An arginine projects from a loop of the target, a bacterial PAC domain-containing protein, into a cradle of aromatic and acidic side chains on an antibody light chain. Nearby, the heavy chain covers a methionine and a short, polar helix. The binder is an antibody Fv, and all its structures and binding outcomes are computed predictions, with nothing measured.

Target sequence: MLFDKMSADMVKALIETIPAEITVIDANDEVVGWNKHETRVFRRPMTAMGMNFRQCHPQKSLDLVERLVGELKAGTRDKATFWIDLEVVKGEPKHKMLIEFYALRDDKGNYLGCLEFTQDVQEIRELQGQRRLMD

Starting Fv: VH: QVQLKQSGAELVRPGASVKLSCKASGYTFTYYIINWLKKRPGQGLEWIARINPNSGNVYYNENFKDKATLTAEKSSSNVYMQLSSLTSEDSAVYFCAREDFSTDPSEGFQLRVWGTGTTVTVSS VL: DIVMTQSQKFMSTSGGDRVSITCKTSQNVYEFVAWFQQKPGQSPKLLIYSASNRATGVSDRFTGSGSGTEFIFTISYAQSEDLADYFCHQWESLTQTFGAGTKLELK

The predicted pose of the binder on its target:
């Protein structure tokens, strides 16, 4: 397999280094892990471990969450993308936060769970021109 | 209306076991973790354990792992806590409480919904 | 286990005064502290969550502040219905813990 040489420490470092906030939800719709525990914008206490994905949402959005989970499991959807404006630093201008959900599937296409992938894209939106490596 | 209704007071003898119930209503039972907590007079609340009613998975406070056993019954929307080998130290009010948590940072984690409590009295 | 220390077991009020209760934690709990009110024979009532957010329906007389290892709960104008036990709660760790409580009494 392509990843047979990666130790557990290497995998942990890779996940912690990715410039995004990652949360992993298993096939039973439960939170099983996240990166950047101490530094993330959408902070998660350790008590979030094992919570149902639906538990983490207001009652009013449950219908949308049910639809999303159902489509990911059925294979009729592989991802969902949305974005919000968030006050990342109190009293400062809001940042655009891009939030995505991805189905996680094994080599046979079986649903393993869901990846929540969140990025602060404010600086990305402001990039101009080109910058080459080491410029 | 989200509610947790707890079973009535228990008077039991030392060495016995008791099974307390917490009935959930007004929401989808399997979606929310339920906690059990102990309150004795003059002492702070103690967290006992939490159960995910969908999977039945329980995480116990180490101090209670040999005292308490949590189970859930999906068909009746009940969570149960059995207390074994009762002593006078087990005389307390026991609460169940539902965990609320939101990905919206303004909502956070809340123990907002509590049961009414069940008083257990262990007497010789 | 994360120890939650409320240094005052009792506090007195003559009504209309400002009351502040401090909760210190043995480890960093970030903002993951809540404050509860409990009256005799009643269930705990959530007042403050995530250190500084008031729960729905809670009077603006109740405020919370702090982060990390020190948290403060304040009643700006104590009233007779505020006579109760008040305790802090951390929910950072899987083994949740509580302060021993501070009883607010009439002077």
């Amino acid at each position: 397999m392509l990843f047979d040489k990666m130790s557990a420490d290497m995998v942990k470092a890779l996940i912690e280094t990715i410039p995004a906030e990652i949360t992993v939800i298993d096939a039973n719709d439960e939170v099983v892990g996240w990166n950047k525990h101490e530094t993330r914008v959408f902070r998660r206490p350790m008590t979030a471990m094992g919570m149902n994905f639906r538990q983490c949402h207001p009652q009013k959005s449950l219908d949308l969450v049910e639809r999303l989970v159902g489509e990911l499991k059925a294979g009729t959807r592989d991802k969902a993308t949305f974005w919000i404006d968030l006050e990342v630093v109190k009293g400062e201008p809001k940042h655009k936060m891009l939030i995505e959900f991805y189905a996680l599937r094994d080599d046979k296409g079986n649903y393993l769970g869901c990846l929540e992938f969140t990025q602060d894209v404010q600086e990305i939106r402001e990039l101009q021109g080109q910058r080459r490596l080491m410029d | 209306q989200v509610q947790l209704k707890q079973s009535g007071a228990e008077l039991v003898r030392p060495g016995a076991s008791v099974k307390l119930s917490c009935k959930a209503s007004g929401y989808t039972f399997t979606y929310y973790i339920i906690n059990w907590l102990k309150k004795r007079p003059g002492q702070g609340l103690e967290w006992i354990a939490r159960i995910n009613p969908n999977s039945g998975n329980v995480y116990y406070n180490e101090n209670f792992k040999d005292k308490a056993t949590l189970t859930a019954e999906k068909s009746s929307s009940n969570v149960y806590m059995q207390l074994s080998s009762l002593t006078s130290e087990d005389s307390a009010v026991y609460f169940c409480a539902r965990e609320d948590f939101s990905t919206d940072p303004s909502e956070g984690f809340q123990l907002r919904v509590w049961g009414t409590g069940t008083t257990v009295t262990v007497s010789s | 286990d994360i120890v939650m220390t409320q240094s005052q077991k009792f506090m007195s009020t003559s009504g209309g005064d400002r009351v502040s209760i401090t909760c210190k934690t043995s480890q960093n709990v970030y903002e993951f502290v809540a404050w509860f009110q409990q009256k005799p024979g009643q269930s705990p009532k959530l007042l403050i969550y995530s250190a500084s957010n008031r729960a729905t329906g809670v009077s603006d007389r109740f405020t919370g502040s702090g982060s990390g290892t020190e948290f403060i709960f304040t009643i700006s104008y104590a009233q007779s219905e505020d006579l109760a036990d008040y305790f802090c709660h951390q929910w950072e760790s899987l083994t949740q813990t509580f302060g021993a409580g501070t009883k607010l009494e009439l002077k």

Numbering runs sequentially along each chain. Binder residues are marked heavy or light, and all others belong to the target. Each mutant is made from the parent sequence, the best design so far, and its mutations are carried forward only if it is predicted to bind better.

The first mutant combines heavy Y31N and heavy Y32F. Heavy Y31 lies against target R54 and hydrogen-bonds to E66, while heavy Y32 rests on Q55. Against the parent sequence, the mutant ties on predicted affinity. Both replacements keep their packing partners. The E66 bond goes, but heavy N57 gains one to target E30 and heavy E107 meets P58, which may compensate.

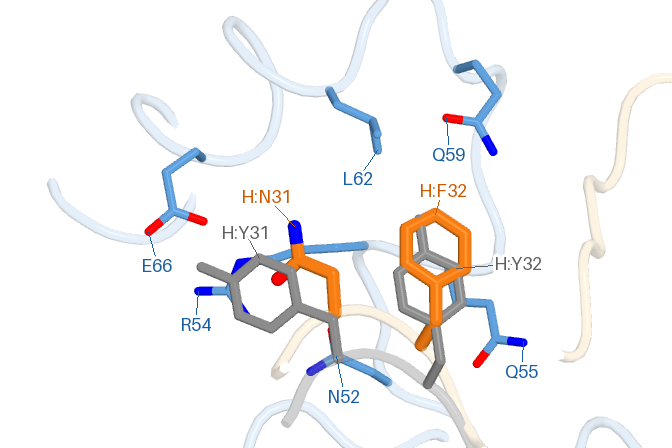
Heavy Y31N and Y32F near target R54, Q55 and E66, with old side chains gray, new ones orange and target residues blue. Throughout, dashed lines are the polar contacts of just the one model drawn; the text follows the consensus of the predictions, so the two can differ.

Heavy Y32F, at the contact with Q55, is next paired with light Y30W, where the tyrosine lies across target E38 and R43. The pair has no appreciable effect on predicted binding. The new rings cover the same residues as the old, suggesting that neither tyrosine hydroxyl contributes much in this setting.

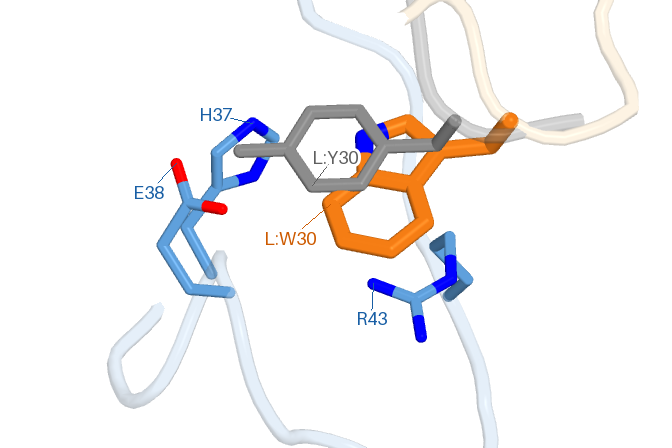
Light Y30W beside target H37, E38 and R43.

Heavy Y31G removes the side chain that meets R54 and E66, and light S93T alters a residue that only grazes M46 and T47. Together they make predicted binding weaker. The threonine is as peripheral as the serine, while the glycine merely brushes target N52 and Q55. Lost packing against R54 is the likelier cause, since the tolerated asparagine preserves it.

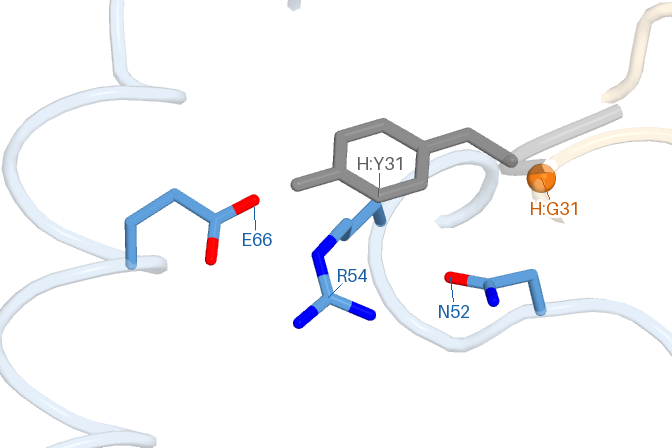
Heavy Y31G with target N52, R54 and E66.

Another mutant carries heavy Y31E, heavy S102F and light F32I. The tyrosine contacts R54 and E66, the serine skims C56 and P58, and light F32 covers R43, R44 and P45. This mutant loses heavily to the parent sequence on predicted affinity. No reliable bound arrangement emerges, so contacts cannot show which change is responsible.

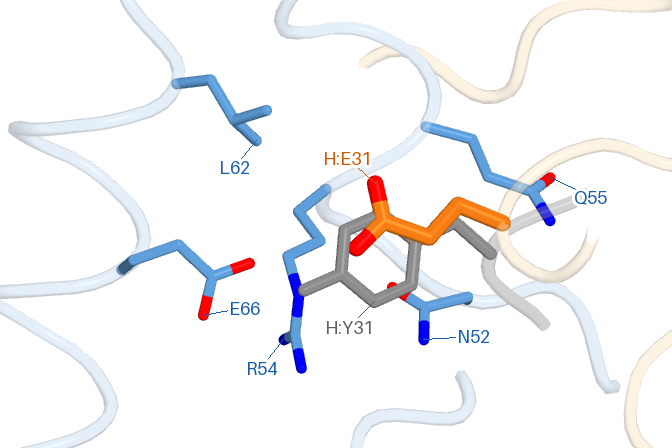
Heavy Y31E near target R54, L62 and E66.

Heavy T103N comes with light Y30F and light E92D. The threonine pairs its backbone with that of C56, the tyrosine rests on E38 and R43, and the glutamate hydrogen-bonds to H37 and, backbone to backbone, to M46. The combination weakens modelled binding. Heavy N103 trades the C56 bond for bonds to R44 and E116, and light F30 packs as before. Light D92 keeps its backbone bond but seems too short to reach H37. The new polar contacts apparently do not repay those surrendered.

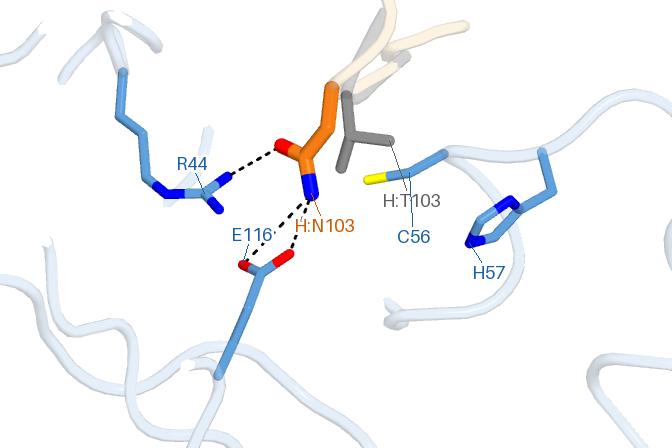
Heavy T103N among target R44, C56, H57 and E116.

Heavy R50S, light F32S and light E92W change the arginine that lies on T47 and bonds to its backbone, the ring over R43 to P45, and the glutamate that holds H37 and M46. They make predicted binding far weaker. The complex cannot be modelled with confidence, leaving the cause open, although all the replaced residues engage the same stretch of target.

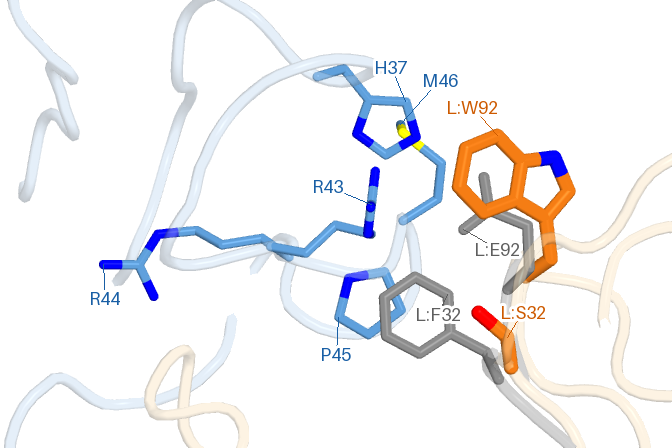
Light E92W and F32S, laid onto the earlier design's pose, with target H37 and R43 to M46.

Light E31Y and light L94K replace a glutamate that forms a salt bridge with R43 and a leucine that leans on M46. Against the parent sequence, this mutant loses on computed affinity. The tyrosine touches R43 without balancing its charge, and the lysine brings a charge alongside the nonpolar M46. Either could outweigh the hydrogen bonds that appear elsewhere, to Q59, C56 and E38.

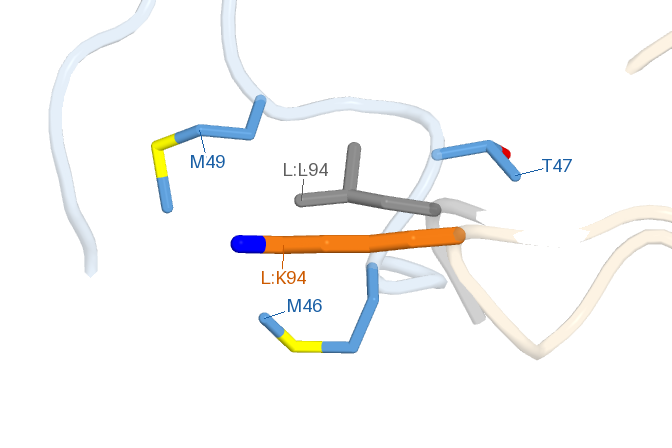
Light L94K beside target M46, T47 and M49.

In light Y30K with light W91Y, the outgoing tyrosine covers E38 and R43, while the tryptophan sits on P45 and bonds through its backbone to T47. The pair improves predicted binding and enters the parent sequence. Light K30 forms a salt bridge with E38 and still lies along R43. Light Y91 preserves the tryptophan's contacts, while heavy E99 loses a backbone bond to Q55. The charge pair may help, as may the smaller ring's fit, but neither is tested alone.

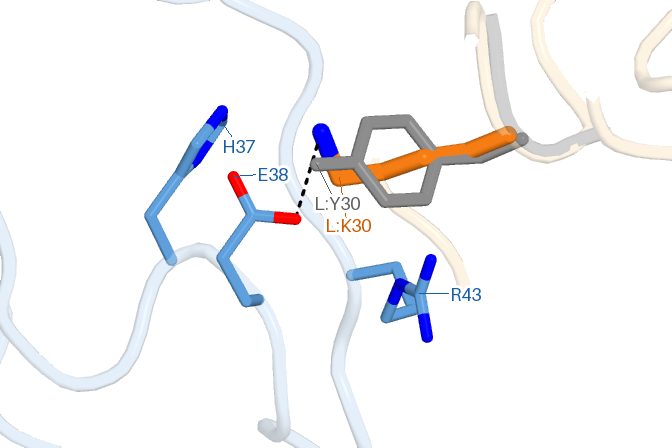
Light Y30K with target H37, E38 and R43.

Heavy T30L and heavy R50E alter a threonine at the fringe of target N52 and the arginine that now bonds to the backbones of T47 and M49. They make modelled binding much weaker. The leucine stays marginal, the glutamate scarcely reaches M49, and heavy F109 leaves M51. A carboxylate cannot donate hydrogen bonds to backbone carbonyls as arginine does, which probably explains much of the loss.

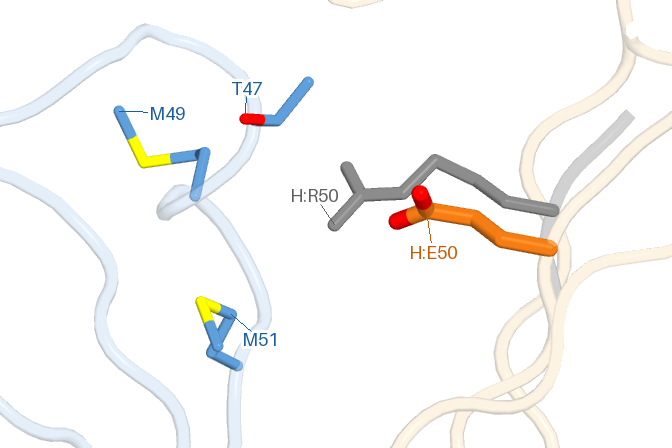
Heavy R50E near target T47, M49 and M51.

Heavy E107D shortens a glutamate that lies against R43 and R44 and pairs with the latter's charge, while light K30S replaces the lysine at E38 and R43. The mutant loses to the parent sequence on predicted affinity. Neither new residue holds a lasting contact, and light E92 releases H37. Both side chains seem too short to sustain the former interactions, even though aspartate conserves the charge.

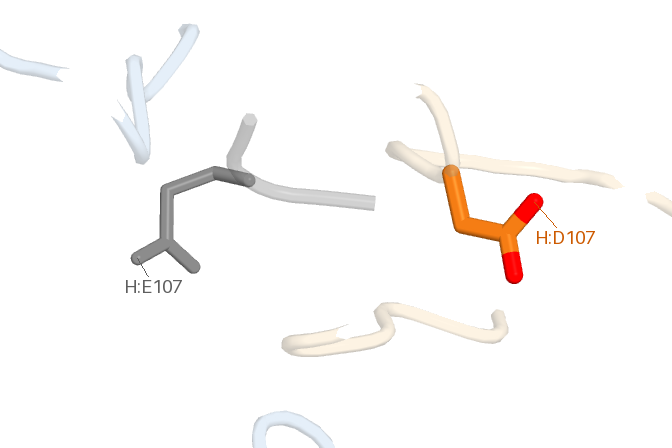
Heavy E107D, with the old binder laid onto the new pose.

Heavy S106G and light E92V exchange a serine that skims R43 and the glutamate bonded to H37 and M46. They weaken predicted binding. The glycine remains peripheral, and the valine keeps only the backbone bond to M46. As with aspartate here, the missing H37 bond is a plausible cause, though glycine could also loosen the heavy loop.

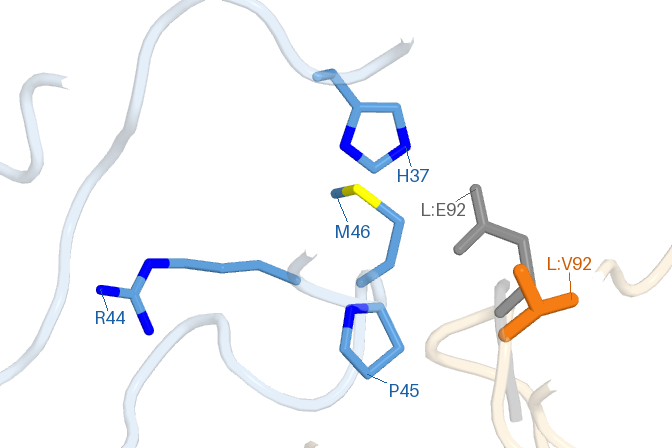
Light E92V beside target H37, R44, P45 and M46.

Heavy P105S, heavy E107D and light F32Q all face one target loop, with the proline on F42, the glutamate on R43 and R44, and the phenylalanine on R43 to P45. Together they make computed binding weaker. Serine and aspartate make only glancing contact, and glutamine retains just P45. The loss probably reflects thinner coverage of the whole loop.

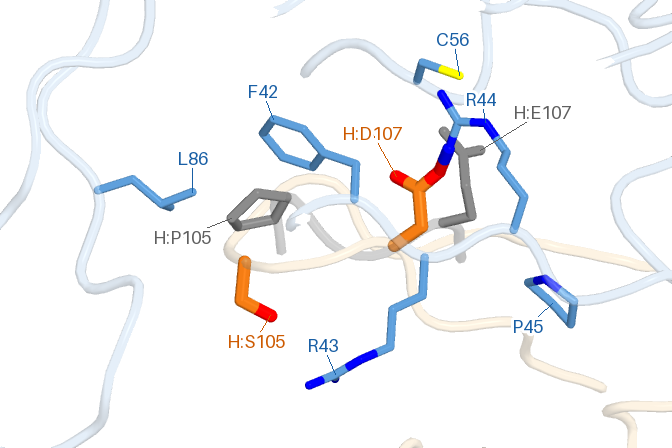
Heavy E107D and P105S near target F42, R43, R44 and L86.

Heavy R50Q and light F32P revisit the arginine at the T47 and M49 backbones and the ring over R43 to P45. Against the parent sequence, the mutant loses by a wide margin on predicted affinity. Glutamine can donate hydrogen bonds but apparently lacks the reach, and proline holds P45 while leaving both target arginines. Light K30 and light L94 also lose packing, suggesting that the disturbance spreads.

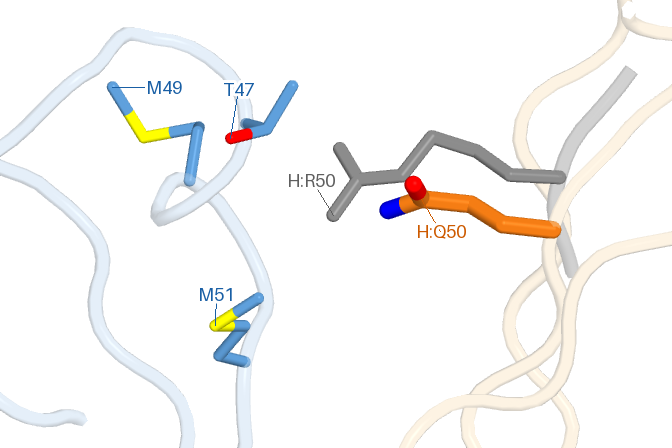
Heavy R50Q with target T47, M49 and M51.

Heavy I33L, E99L and F109W surround target M51. The isoleucine rests on it, the phenylalanine contacts it and T47, and the glutamate grazes both of these and Q55. The mutations improve predicted binding and all join the parent sequence. Heavy L33 spans M51 and Q55, and both leucines bond to Q55 through their backbones. Heavy W109 finds no stable contact, but heavy F101 gains A48 and heavy T103 settles against C56, while a few other contacts lapse. Replacing a poorly paired charge beside a methionine may let this region seat better, though the credit cannot be divided.

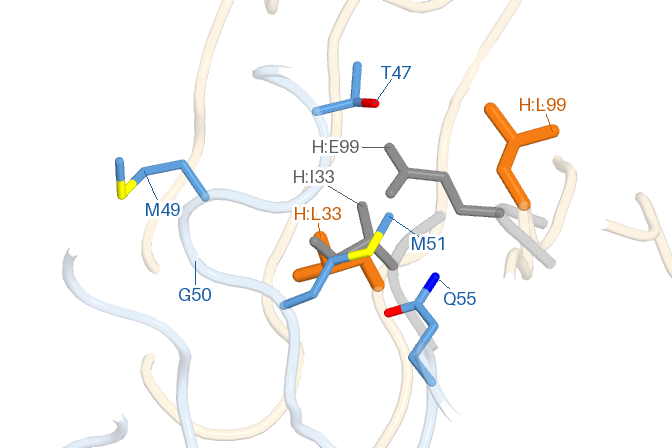
Heavy I33L and E99L around target T47, M51 and Q55.

Heavy Y32F, on Q55, now accompanies light F32L, on R43 to P45. The pair makes predicted binding far weaker. Heavy F32 still meets Q55, whereas light L32 keeps only P45, and light Y91 slips off that proline. Since heavy Y32F is tolerated in earlier mutants, the light mutation is the likely cause. A flat aromatic face can lie along arginine side chains in a way that branched leucine cannot.

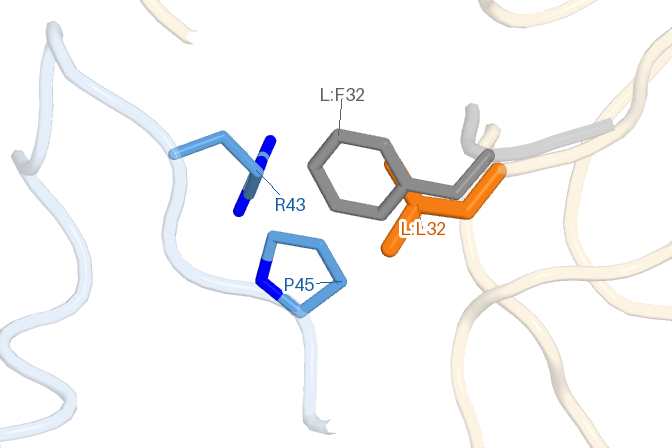
Light F32L near target R43 and P45, with the old binder laid onto the new pose.

Heavy S55R replaces a serine with no regular target partner, and light K30Y returns tyrosine where lysine engages E38 and R43. This mutant wins on predicted affinity and becomes the parent sequence. Heavy R55 forms a salt bridge with target E30. Light Y30 covers H37, E38 and R43 and hydrogen-bonds to E38, while light E92 adds bonds to the M46 and T47 backbones. The new charge pair and broader packing may together outweigh the lysine's salt bridge.

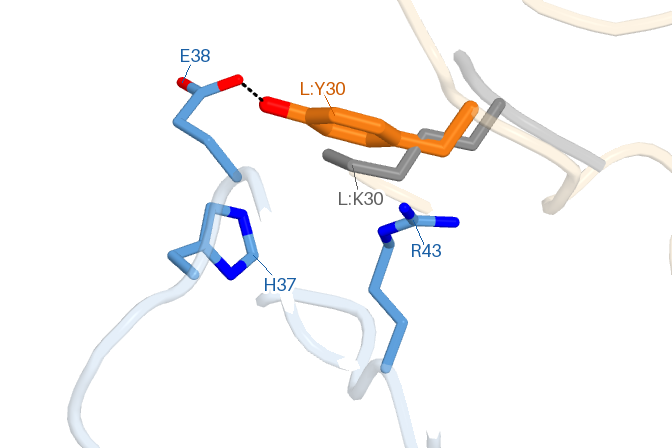
Light K30Y beside target H37, E38 and R43.

Heavy Y31R and heavy D100F change the tyrosine on R54 and an aspartate that lies against Q55 and hydrogen-bonds to it. They weaken modelled binding. Heavy R31 gains a salt bridge to E66 but sits close to the like-charged R54. The phenylalanine hardly meets Q55, and heavy L33 lets go of it too. Repulsion and the loosened hold on Q55 could each contribute.

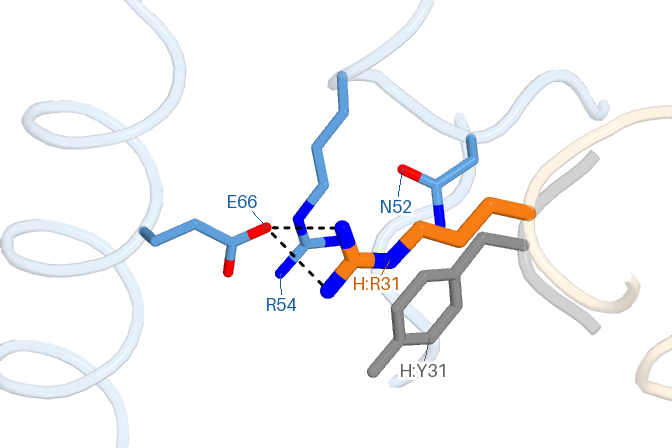
Heavy Y31R among target N52, R54 and E66.

The best design overall carries heavy I33L, S55R, E99L and F109W with light W91Y. It is predicted to bind far better than the start, through a confidently modelled interface in which heavy W109 rests on H57 and P58, and heavy E107 pairs with target K60.

Final Fv: VH: QVQLKQSGAELVRPGASVKLSCKASGYTFTYYLINWLKKRPGQGLEWIARINPNRGNVYYNENFKDKATLTAEKSSSNVYMQLSSLTSEDSAVYFCARLDFSTDPSEGWQLRVWGTGTTVTVSS VL: DIVMTQSQKFMSTSGGDRVSITCKTSQNVYEFVAWFQQKPGQSPKLLIYSASNRATGVSDRFTGSGSGTEFIFTISYAQSEDLADYFCHQYESLTQTFGAGTKLELK

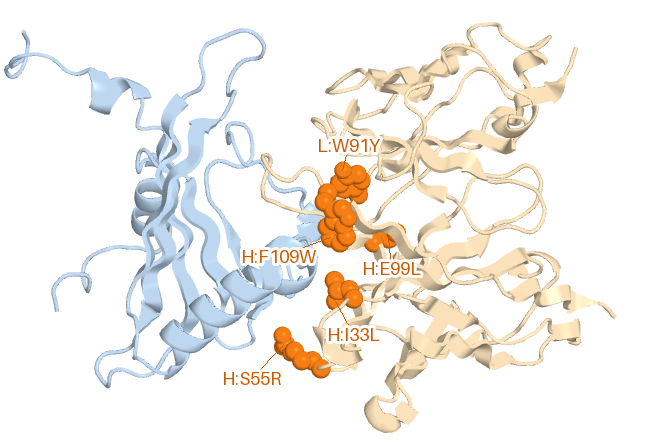
The final complex, with the target pale blue, the binder pale orange and side chains that differ from the start as orange spheres.

The predictions favor a binder that closely covers the target from H37 to M51. The clearest preferences are phenylalanine at light 32, across R43 to P45, and arginine at heavy 50, reaching the T47 and M49 backbones. Around them, the favored designs keep glutamates at light 31 and 92 for R43 and H37, a ring at light 91 for P45, and leucine at light 94 for M46. Light 30 accepts several side chains long enough to span E38 and R43.

On the heavy side, the predictions favor leucines at 33 and 99 near M51 and Q55, aspartate at 100 for Q55, arginine at 55 facing target E30, and an uncharged side chain at 31 against R54. Because the mutations come in groups, these assignments remain inferences. The changes to avoid, on the same evidence, are shortening polar side chains that need their reach, removing the ring that covers the target's arginine loop, and gaining a salt bridge at the price of a neighboring like charge.